# Antibody variants against the pyocin activator PrtN

The target was PrtN from Pseudomonadota, a protein that activates pyocin production.

Target sequence: MSQVSTFFALLAEYSESEVPLADVCQKYFGLSPAKAAARAGRHALPIPAWRGGSQKSIWLISLKDLAEFIDKQRELAWREWRLVNS

The binder was an antibody Fv, numbered here sequentially along each chain.

Starting design: VH: QVQLVQSGAEVKKPGASVKVSCKASGYTFAFSFIHWVRQAPGQGLEWVGWINALMGYTLYAQKFRGRVTMTRDTSISTAYMELSRLRSDDTAVYYCARKKFGYGVDNEGFDPWGRGTLVTVSS VL: QAVLTQPPSVSGAPGQRVTISCTGSSSNIGGGEDVHWYQQLPGTAPKLLIYENNKRASGVPDRFSGSKSGTSASLAITGLQAEDEADYYCQSYDSSTSGAVFGGGTQLTVL

Predicted starting complex, target first:
């Protein structure tokens, strides 16, 4: 059985391999855009962020890195669920 | 009861290396940075660097670049700091401290701290 | 020499109020980075007191409070007690190094 990968599910939602941090930070990190940007500037997010050529450019993250982050969170949630239900 | 348990005191000669461990319990280790901070006898706190336990990325204070290596093993919830080419002025208590991250976490303070590992460098 | 400047010592009598200052620069506190405070009792590891300028860590009495303005931050302790005798450190993040920075520490003596 093929399973839709987290990366392709995200790509279906966001249509690009890189997305603005501000568009995803609340849903996936629980951070306001301002707080996410401040953490991006000192490499303090769970995954890397960068700017597209200038300090005035928006912060971007990789959908692939975000998918890996989501997959790791899901894996940990599954482990805890199994421990409680085994 | 979130804890960071550090390895025991070490006595080293100048030029040797030391590797200090920091084992986490009571929380999801992967969702944290582990910071390393040292304190020489009678002195203040000095930041050494951090490791992102999730992704393995590191950032070292400029003073320690080239001499420090931070690693982690997520399967045993343990972070490591190795300092090479030791000098007498590296004698200090070395702390690990957690900066957690996760959904909605708005605390960038260090909590908890390990009890510290005394590293003594003497001839 | 610490990146953030704190007075080396402060003192107060039981029941009094003391404040401890922490002064940074435009690359840290003055650039909008938050300030965190730690208490270090003799022979022990530091313990988080205040995070994000003015939020008390779990279990910290409300007589401890923090504030930030411009390039400086302040820790205030009211109703001073003998057990408050400790070293206190401020900590922030620095945009030029992307790392953590500490104050030099303040020794509080309760007279």
């Amino acid at each position: 059985m093929s399973q839709v990968s987290t990366f392709f599910a995200l790509l279906a939602e966001y249509s690009e391999s890189e997305v603005p941090l501000a568009d995803v930070c609340q849903k996936y990190f629980g951070l306001s855009p301002a707080k996410a940007a401040a953490r991006a500037g000192r490499h303090a997010l769970p995954i890397p962020a960068w700017r597209g050529g200038s300090q005035k450019s928006i912060w971007l993250i990789s959908l692939k890195d975000l998918a890996e982050f989501i997959d790791k969170q899901r894996e940990l949630a599954w482990r805890e669920w199994r421990l409680v239900n085994s | 009861q979130v804890q960071l348990v550090q390895s025991g005191a070490e006595v080293k000669k100048p030029g040797a290396s030391v590797k200090v461990s920091c084992k986490a319990s009571g929380y999801t280790f992967a969702f944290s940075f582990i910071h390393w901070v040292r304190q020489a006898p009678g002195q203040g706190l000095e930041w050494v660097g951090w490791i992102n336990a999730l992704m393995g990325y590191t950032l070292y204070a400029q003073k320690f670049r080239g001499r420090v290596t931070m690693t982690r093993d997520t399967s045993i919830s343990t972070a490591y700091m190795e300092l090479s080419r030791l000098r007498s002025d590296d004698t200090a208590v070395y702390y690990c401290a957690r900066k957690k991250f996760g959904y909605g976490v708005d605390n960038e303070g260090f909590d908890p701290w390990g009890r510290g590992t005394l590293v003594t460098v003497s001839s | 020499q610490a990146v953030l400047t704190q007075p080396p010592s402060v003192s107060g009598a039981p029941g009094q109020r003391v404040t401890i200052s922490c002064t940074g620069s435009s690359s840290n506190i003055g650039g909008g980075e938050d300030v965190h405070w730690y208490q270090q009792l003799p022979g022990t590891a530091p313990k988080l007191l205040i995070y994000e300028n003015n939020k008390r860590a779990s279990g910290v009495p409300d007589r401890f409070s923090g504030s930030k303005s411009g390039t400086s931050a302040s820790l205030a302790i009211t109703g001073l007690q003998a057990e408050d005798e400790a070293d206190y450190y401020c900590q922030s993040y620095d945009s030029s190094t992307s790392g953590a920075v500490f104050g030099g520490g303040t020794q509080l003596t309760v007279l």

The target site spanned helices and loops. It included a basic region (K35, R39, R42), largely nonpolar stretches at F29 to L31 and A44 to P48, and a helical face bearing F69, K72, Q73 and L76.

All structures were computed, and every effect on binding reflects a prediction model's assessment of the interface rather than a measurement. Each variant was made from, and compared with, the best design so far, called the baseline.

## Heavy-chain N52W and N107W

Mutating heavy-chain N to W at positions 52 and 107 was strongly disfavored by the calculation. N52 had hydrogen-bonded to the backbone of target P46, whereas N107 had no consistent contact. The variant could not be placed reliably. Tryptophan may have been too bulky to replace that bond, although neither mutation was tested alone.

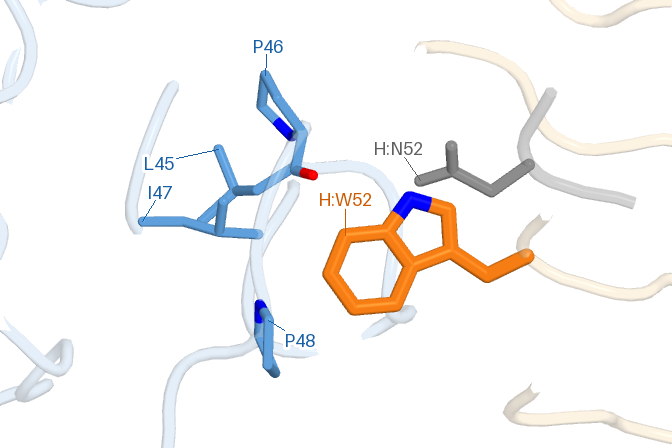
Heavy-chain N52W beside target L45 to P48, with the old side chain gray, the new one orange and target residues blue. Dashes in these pictures mark polar contacts in a single prediction; a bond that most other predictions lack is treated as absent in the text.

## Heavy-chain F33L and M55G

Heavy-chain F to L at position 33, with M to G at position 55, ranked far worse. F33 had rested against target A44 and M55 against target I47. No dependable binding arrangement emerged, plausibly because the smaller residues covered less of this nonpolar loop.

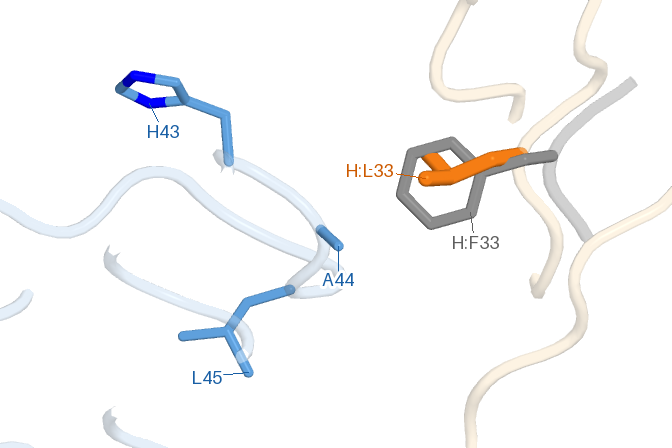
Heavy-chain F33L beside target H43, A44 and L45.

## Heavy-chain G104N

Heavy-chain G to N at position 104 gave a large predicted loss. G104 had formed a backbone-to-backbone hydrogen bond with target F29, and this mutation alone left the complex uncertain. That close approach probably depended on glycine's small size or conformational freedom.

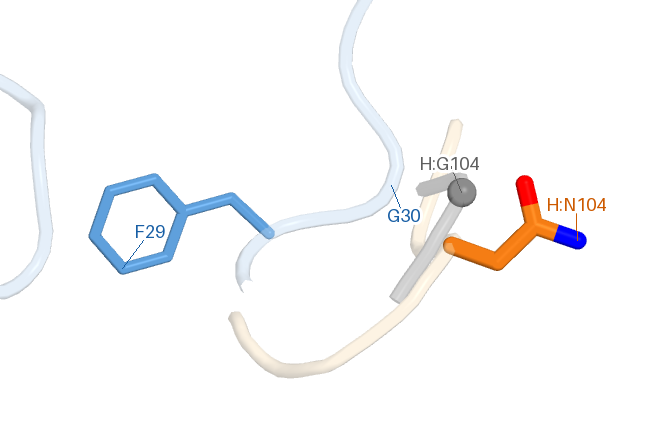
Heavy-chain G104N near target F29 and G30.

## Heavy-chain D106T and light-chain Y93L

Combining heavy-chain D to T at position 106 with light-chain Y to L at position 93 was predicted to impair binding severely. D106 had grazed target K35 and R39, while Y93 lay against target R42. The new contacts were unresolved, but losing either a nearby negative charge or an aromatic partner for arginine could have mattered.

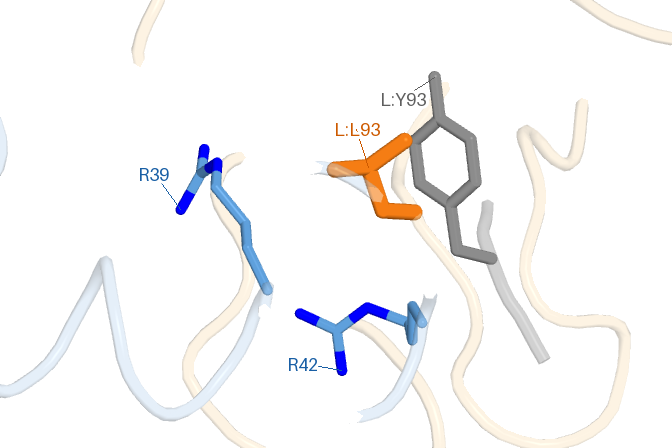
Light-chain Y93L near target R39 and R42.

## Heavy-chain Y57R and D106S

Predicted affinity decreased sharply with heavy-chain Y to R at position 57 and D to S at position 106. Y57 had covered target P48, and D106 sat near target K35 and R39. The variant had no reliable placement. Both mutations made the binder more positive, which may have suited this basic site poorly.

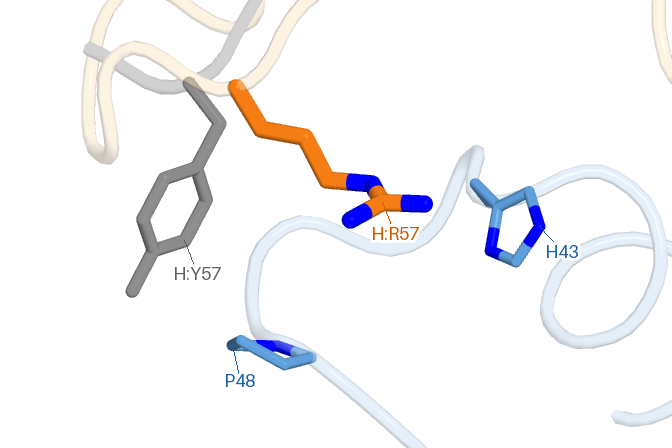
Heavy-chain Y57R beside target H43 and P48.

## Heavy-chain Y103P and G104R

Heavy-chain Y to P at position 103, with G to R at position 104, ranked far worse. Y103 had contacted target Y28 to G30 and hydrogen-bonded to the Q26 backbone. No convincing complex was modelled. Given the earlier asparagine result, losing G104 may have been enough.

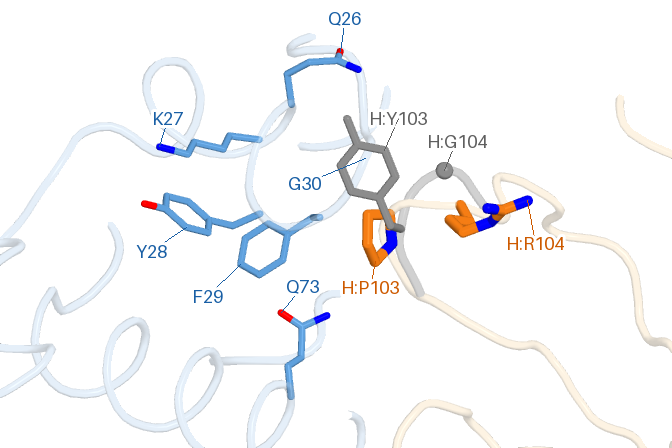
Heavy-chain Y103P and G104R with target Q26 to G30 and Q73.

## Heavy-chain A30V and G102P

Heavy-chain A to V at position 30, with G to P at position 102, ranked better and became the baseline. Where A30 had no consistent contact, V30 brushed target K72 and L76. G102 had only skimmed target F29, but P102 nestled against L31, R39 and P46. Proline plausibly added nonpolar surface and stiffened CDR-H3, though its effect was not isolated.

Elsewhere, heavy-chain F31 reached target K72 and heavy-chain F101 reached target F69, while heavy-chain K99 came near the like-charged target R39. Heavy-chain M55 lost target I47, and heavy-chain Y103 lost target Q26 and F29.

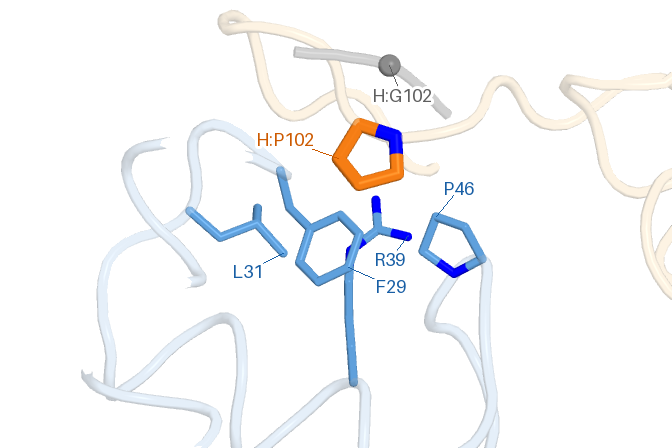
Heavy-chain G102P among target F29, L31, R39 and P46.

## Light-chain D34W

The calculation strongly disfavored light-chain D to W at position 34. In the baseline, D34 formed a salt bridge with target K35. The variant's position was uncertain, probably because a bulky neutral ring could not replace that charge pair.

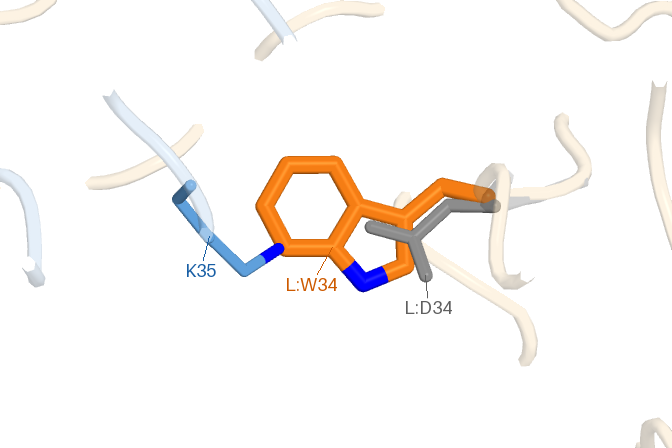
Light-chain D34W near target K35, with the variant overlaid on the earlier design's pose.

## Heavy-chain Y57W and light-chain E52D

Heavy-chain Y to W at position 57 and light-chain E to D at position 52 produced a large predicted loss. Y57 had contacted target P48 and hydrogen-bonded to the L45 backbone, while E52 formed a salt bridge with target K35. Retaining aromaticity and charge did not preserve a credible complex, suggesting that shape or reach mattered at one or both positions.

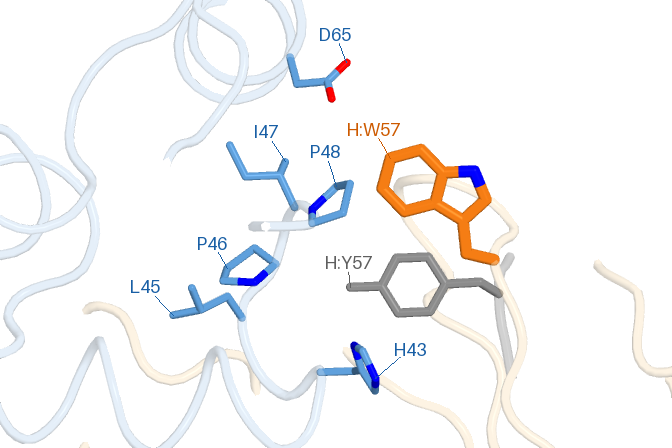
Heavy-chain Y57W with target H43, L45 to P48 and D65.

## Heavy-chain Y103S and E108Q

Heavy-chain Y to S at position 103, with E to Q at position 108, was predicted to impair binding greatly. Y103 by then lay against target Q73, and E108 formed salt bridges with target R39 and R42. The new geometry was unclear. Neutralizing the acid was a likely cause, though losing the ring may have contributed.

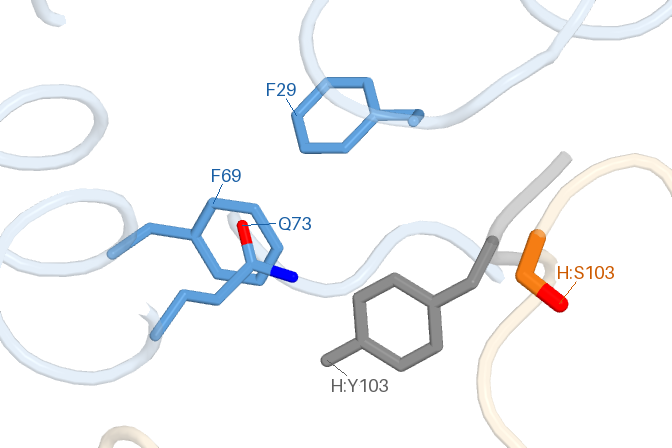
Heavy-chain Y103S near target F29, F69 and Q73.

## Heavy-chain F33R and E108W

With heavy-chain F to R at position 33 and E to W at position 108, predicted affinity fell steeply. The mutations replaced the ring beside target A44 with a positive charge and removed the acid facing target R39 and R42. Either could explain why no trustworthy arrangement emerged.

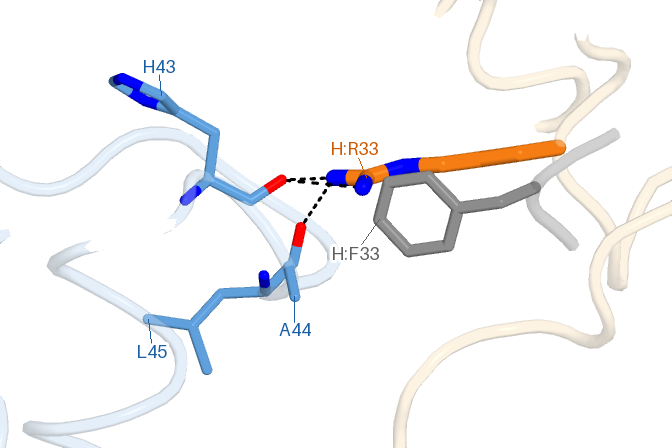
Heavy-chain F33R beside target H43, A44 and L45.

## Heavy-chain F101H and light-chain Y93E

The variant carrying heavy-chain F to H at position 101 and light-chain Y to E at position 93 ranked far worse. F101 had touched target P46 and F69, and Y93 target R42. The replacements could not be located reliably. An extra acid apparently did not compensate for the lost aromatic packing.

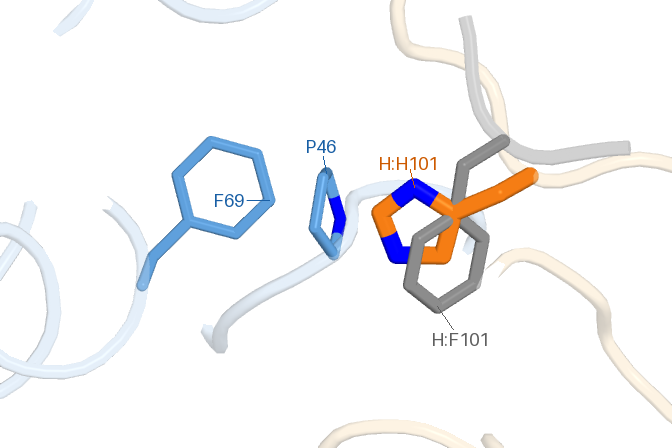
Heavy-chain F101H beside target P46 and F69.

## Heavy-chain F31H and P102E

Heavy-chain F to H at position 31, with P to E at position 102, was disfavored. H31 hydrogen-bonded to target Q73 but gave up phenylalanine's contacts with F69, K72 and L76. E102 kept none of proline's packing. Heavy-chain Y103 shifted from target Q73 back to Q26, Y28 and F29, and heavy-chain F101 lost target F69. The added hydrogen bonds seemingly counted for less than the lost nonpolar contact.

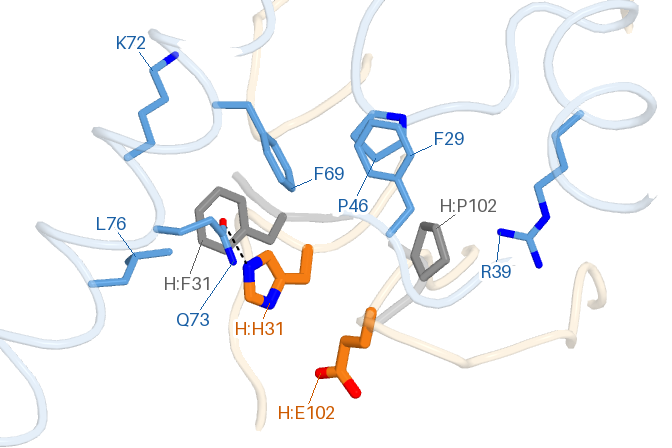
Heavy-chain F31H and P102E with target F29, R39, P46, F69, K72, Q73 and L76.

## Heavy-chain V30A and light-chain S98K

Heavy-chain V to A at position 30, with light-chain S to K at position 98, was favored, and both were carried forward. The restored A30 gave up valine's marginal contacts, suggesting that proline had driven the earlier predicted gain. K98, like serine, hydrogen-bonded to the backbone of target G41 and lay against R42. These contacts did not explain the improvement.

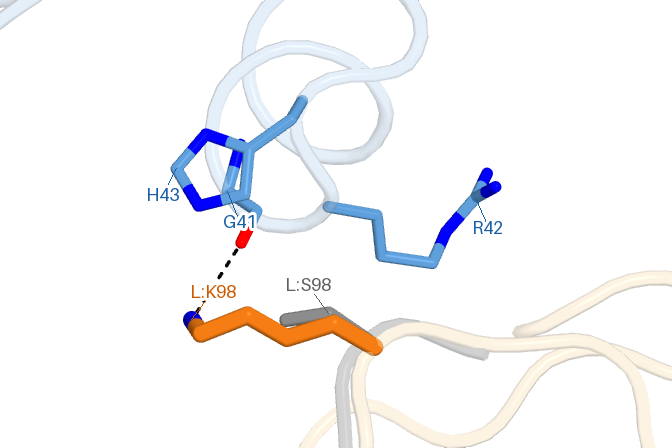
Light-chain S98K beside target G41, R42 and H43.

## Heavy-chain E108Y and light-chain Y93Q

Heavy-chain E to Y at position 108 and light-chain Y to Q at position 93 brought a large predicted loss. Both original residues had engaged target R42, and E108 also contacted target R39. The complex became uncertain, plausibly because these arginines lost acidic and aromatic partners together.

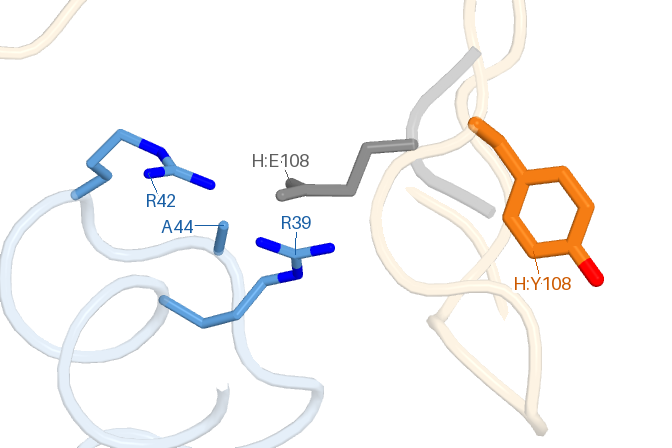
Heavy-chain E108Y near target R39, R42 and A44.

## Heavy-chain L54Y

Heavy-chain L to Y at position 54 was predicted to improve binding and was retained. Tyrosine kept leucine's contacts with target F69 and K72, reached I47 and hydrogen-bonded to the F69 backbone. Heavy-chain M55 also regained target I47. The larger ring and its hydroxyl appeared to span the target's loop and helix more fully.

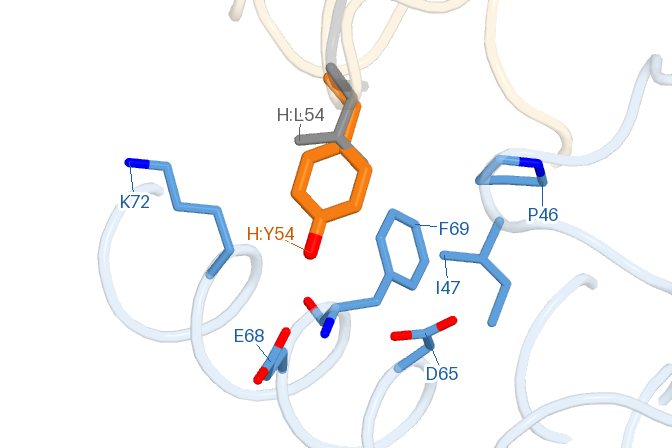
Heavy-chain L54Y among target P46, I47, D65, E68, F69 and K72.

## The final design and what the target favors

The best design carried heavy-chain L to Y at position 54 and G to P at position 102, plus light-chain S to K at position 98. It ranked far better than the start, and its interface was predicted with moderate confidence.

Final design: VH: QVQLVQSGAEVKKPGASVKVSCKASGYTFAFSFIHWVRQAPGQGLEWVGWINAYMGYTLYAQKFRGRVTMTRDTSISTAYMELSRLRSDDTAVYYCARKKFPYGVDNEGFDPWGRGTLVTVSS VL: QAVLTQPPSVSGAPGQRVTISCTGSSSNIGGGEDVHWYQQLPGTAPKLLIYENNKRASGVPDRFSGSKSGTSASLAITGLQAEDEADYYCQSYDSSTKGAVFGGGTQLTVL

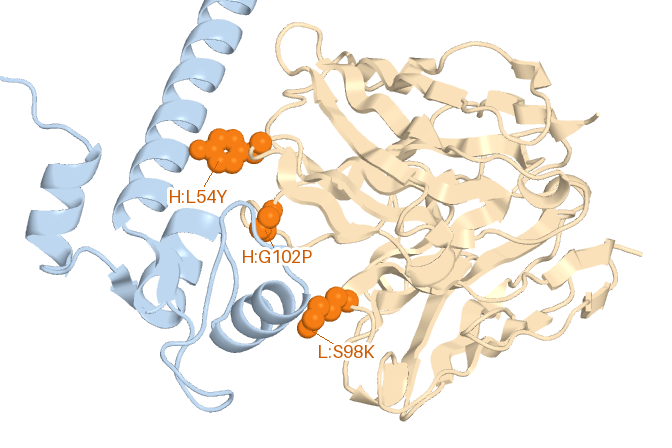
The final complex, with the target pale blue, the binder pale orange and side chains differing from the start as orange spheres.

The predictions favored acids facing the target's basic region: heavy-chain D106 and E108 and light-chain E33, D34 and E52 around target K35, R39 and R42. Light-chain Y93 and K98 lay alongside target R42.

Elsewhere they favored aromatic and nonpolar side chains. Heavy-chain F33, W50, M55 and Y57 covered the target's H43 to P48 loop, while heavy-chain F31, Y54 and F101 met the helix around target F69. Heavy-chain N52 supplied a compact hydrogen-bonding group, and heavy-chain P102 filled the space by target F29, L31, R39 and P46.

The calculations argued against replacing heavy-chain G104, removing interface acids or trading contacting rings for smaller or charged groups. Among the losses, only those at heavy-chain 104 and light-chain 34 came from single mutations, so the other cautions were less certain for any one position.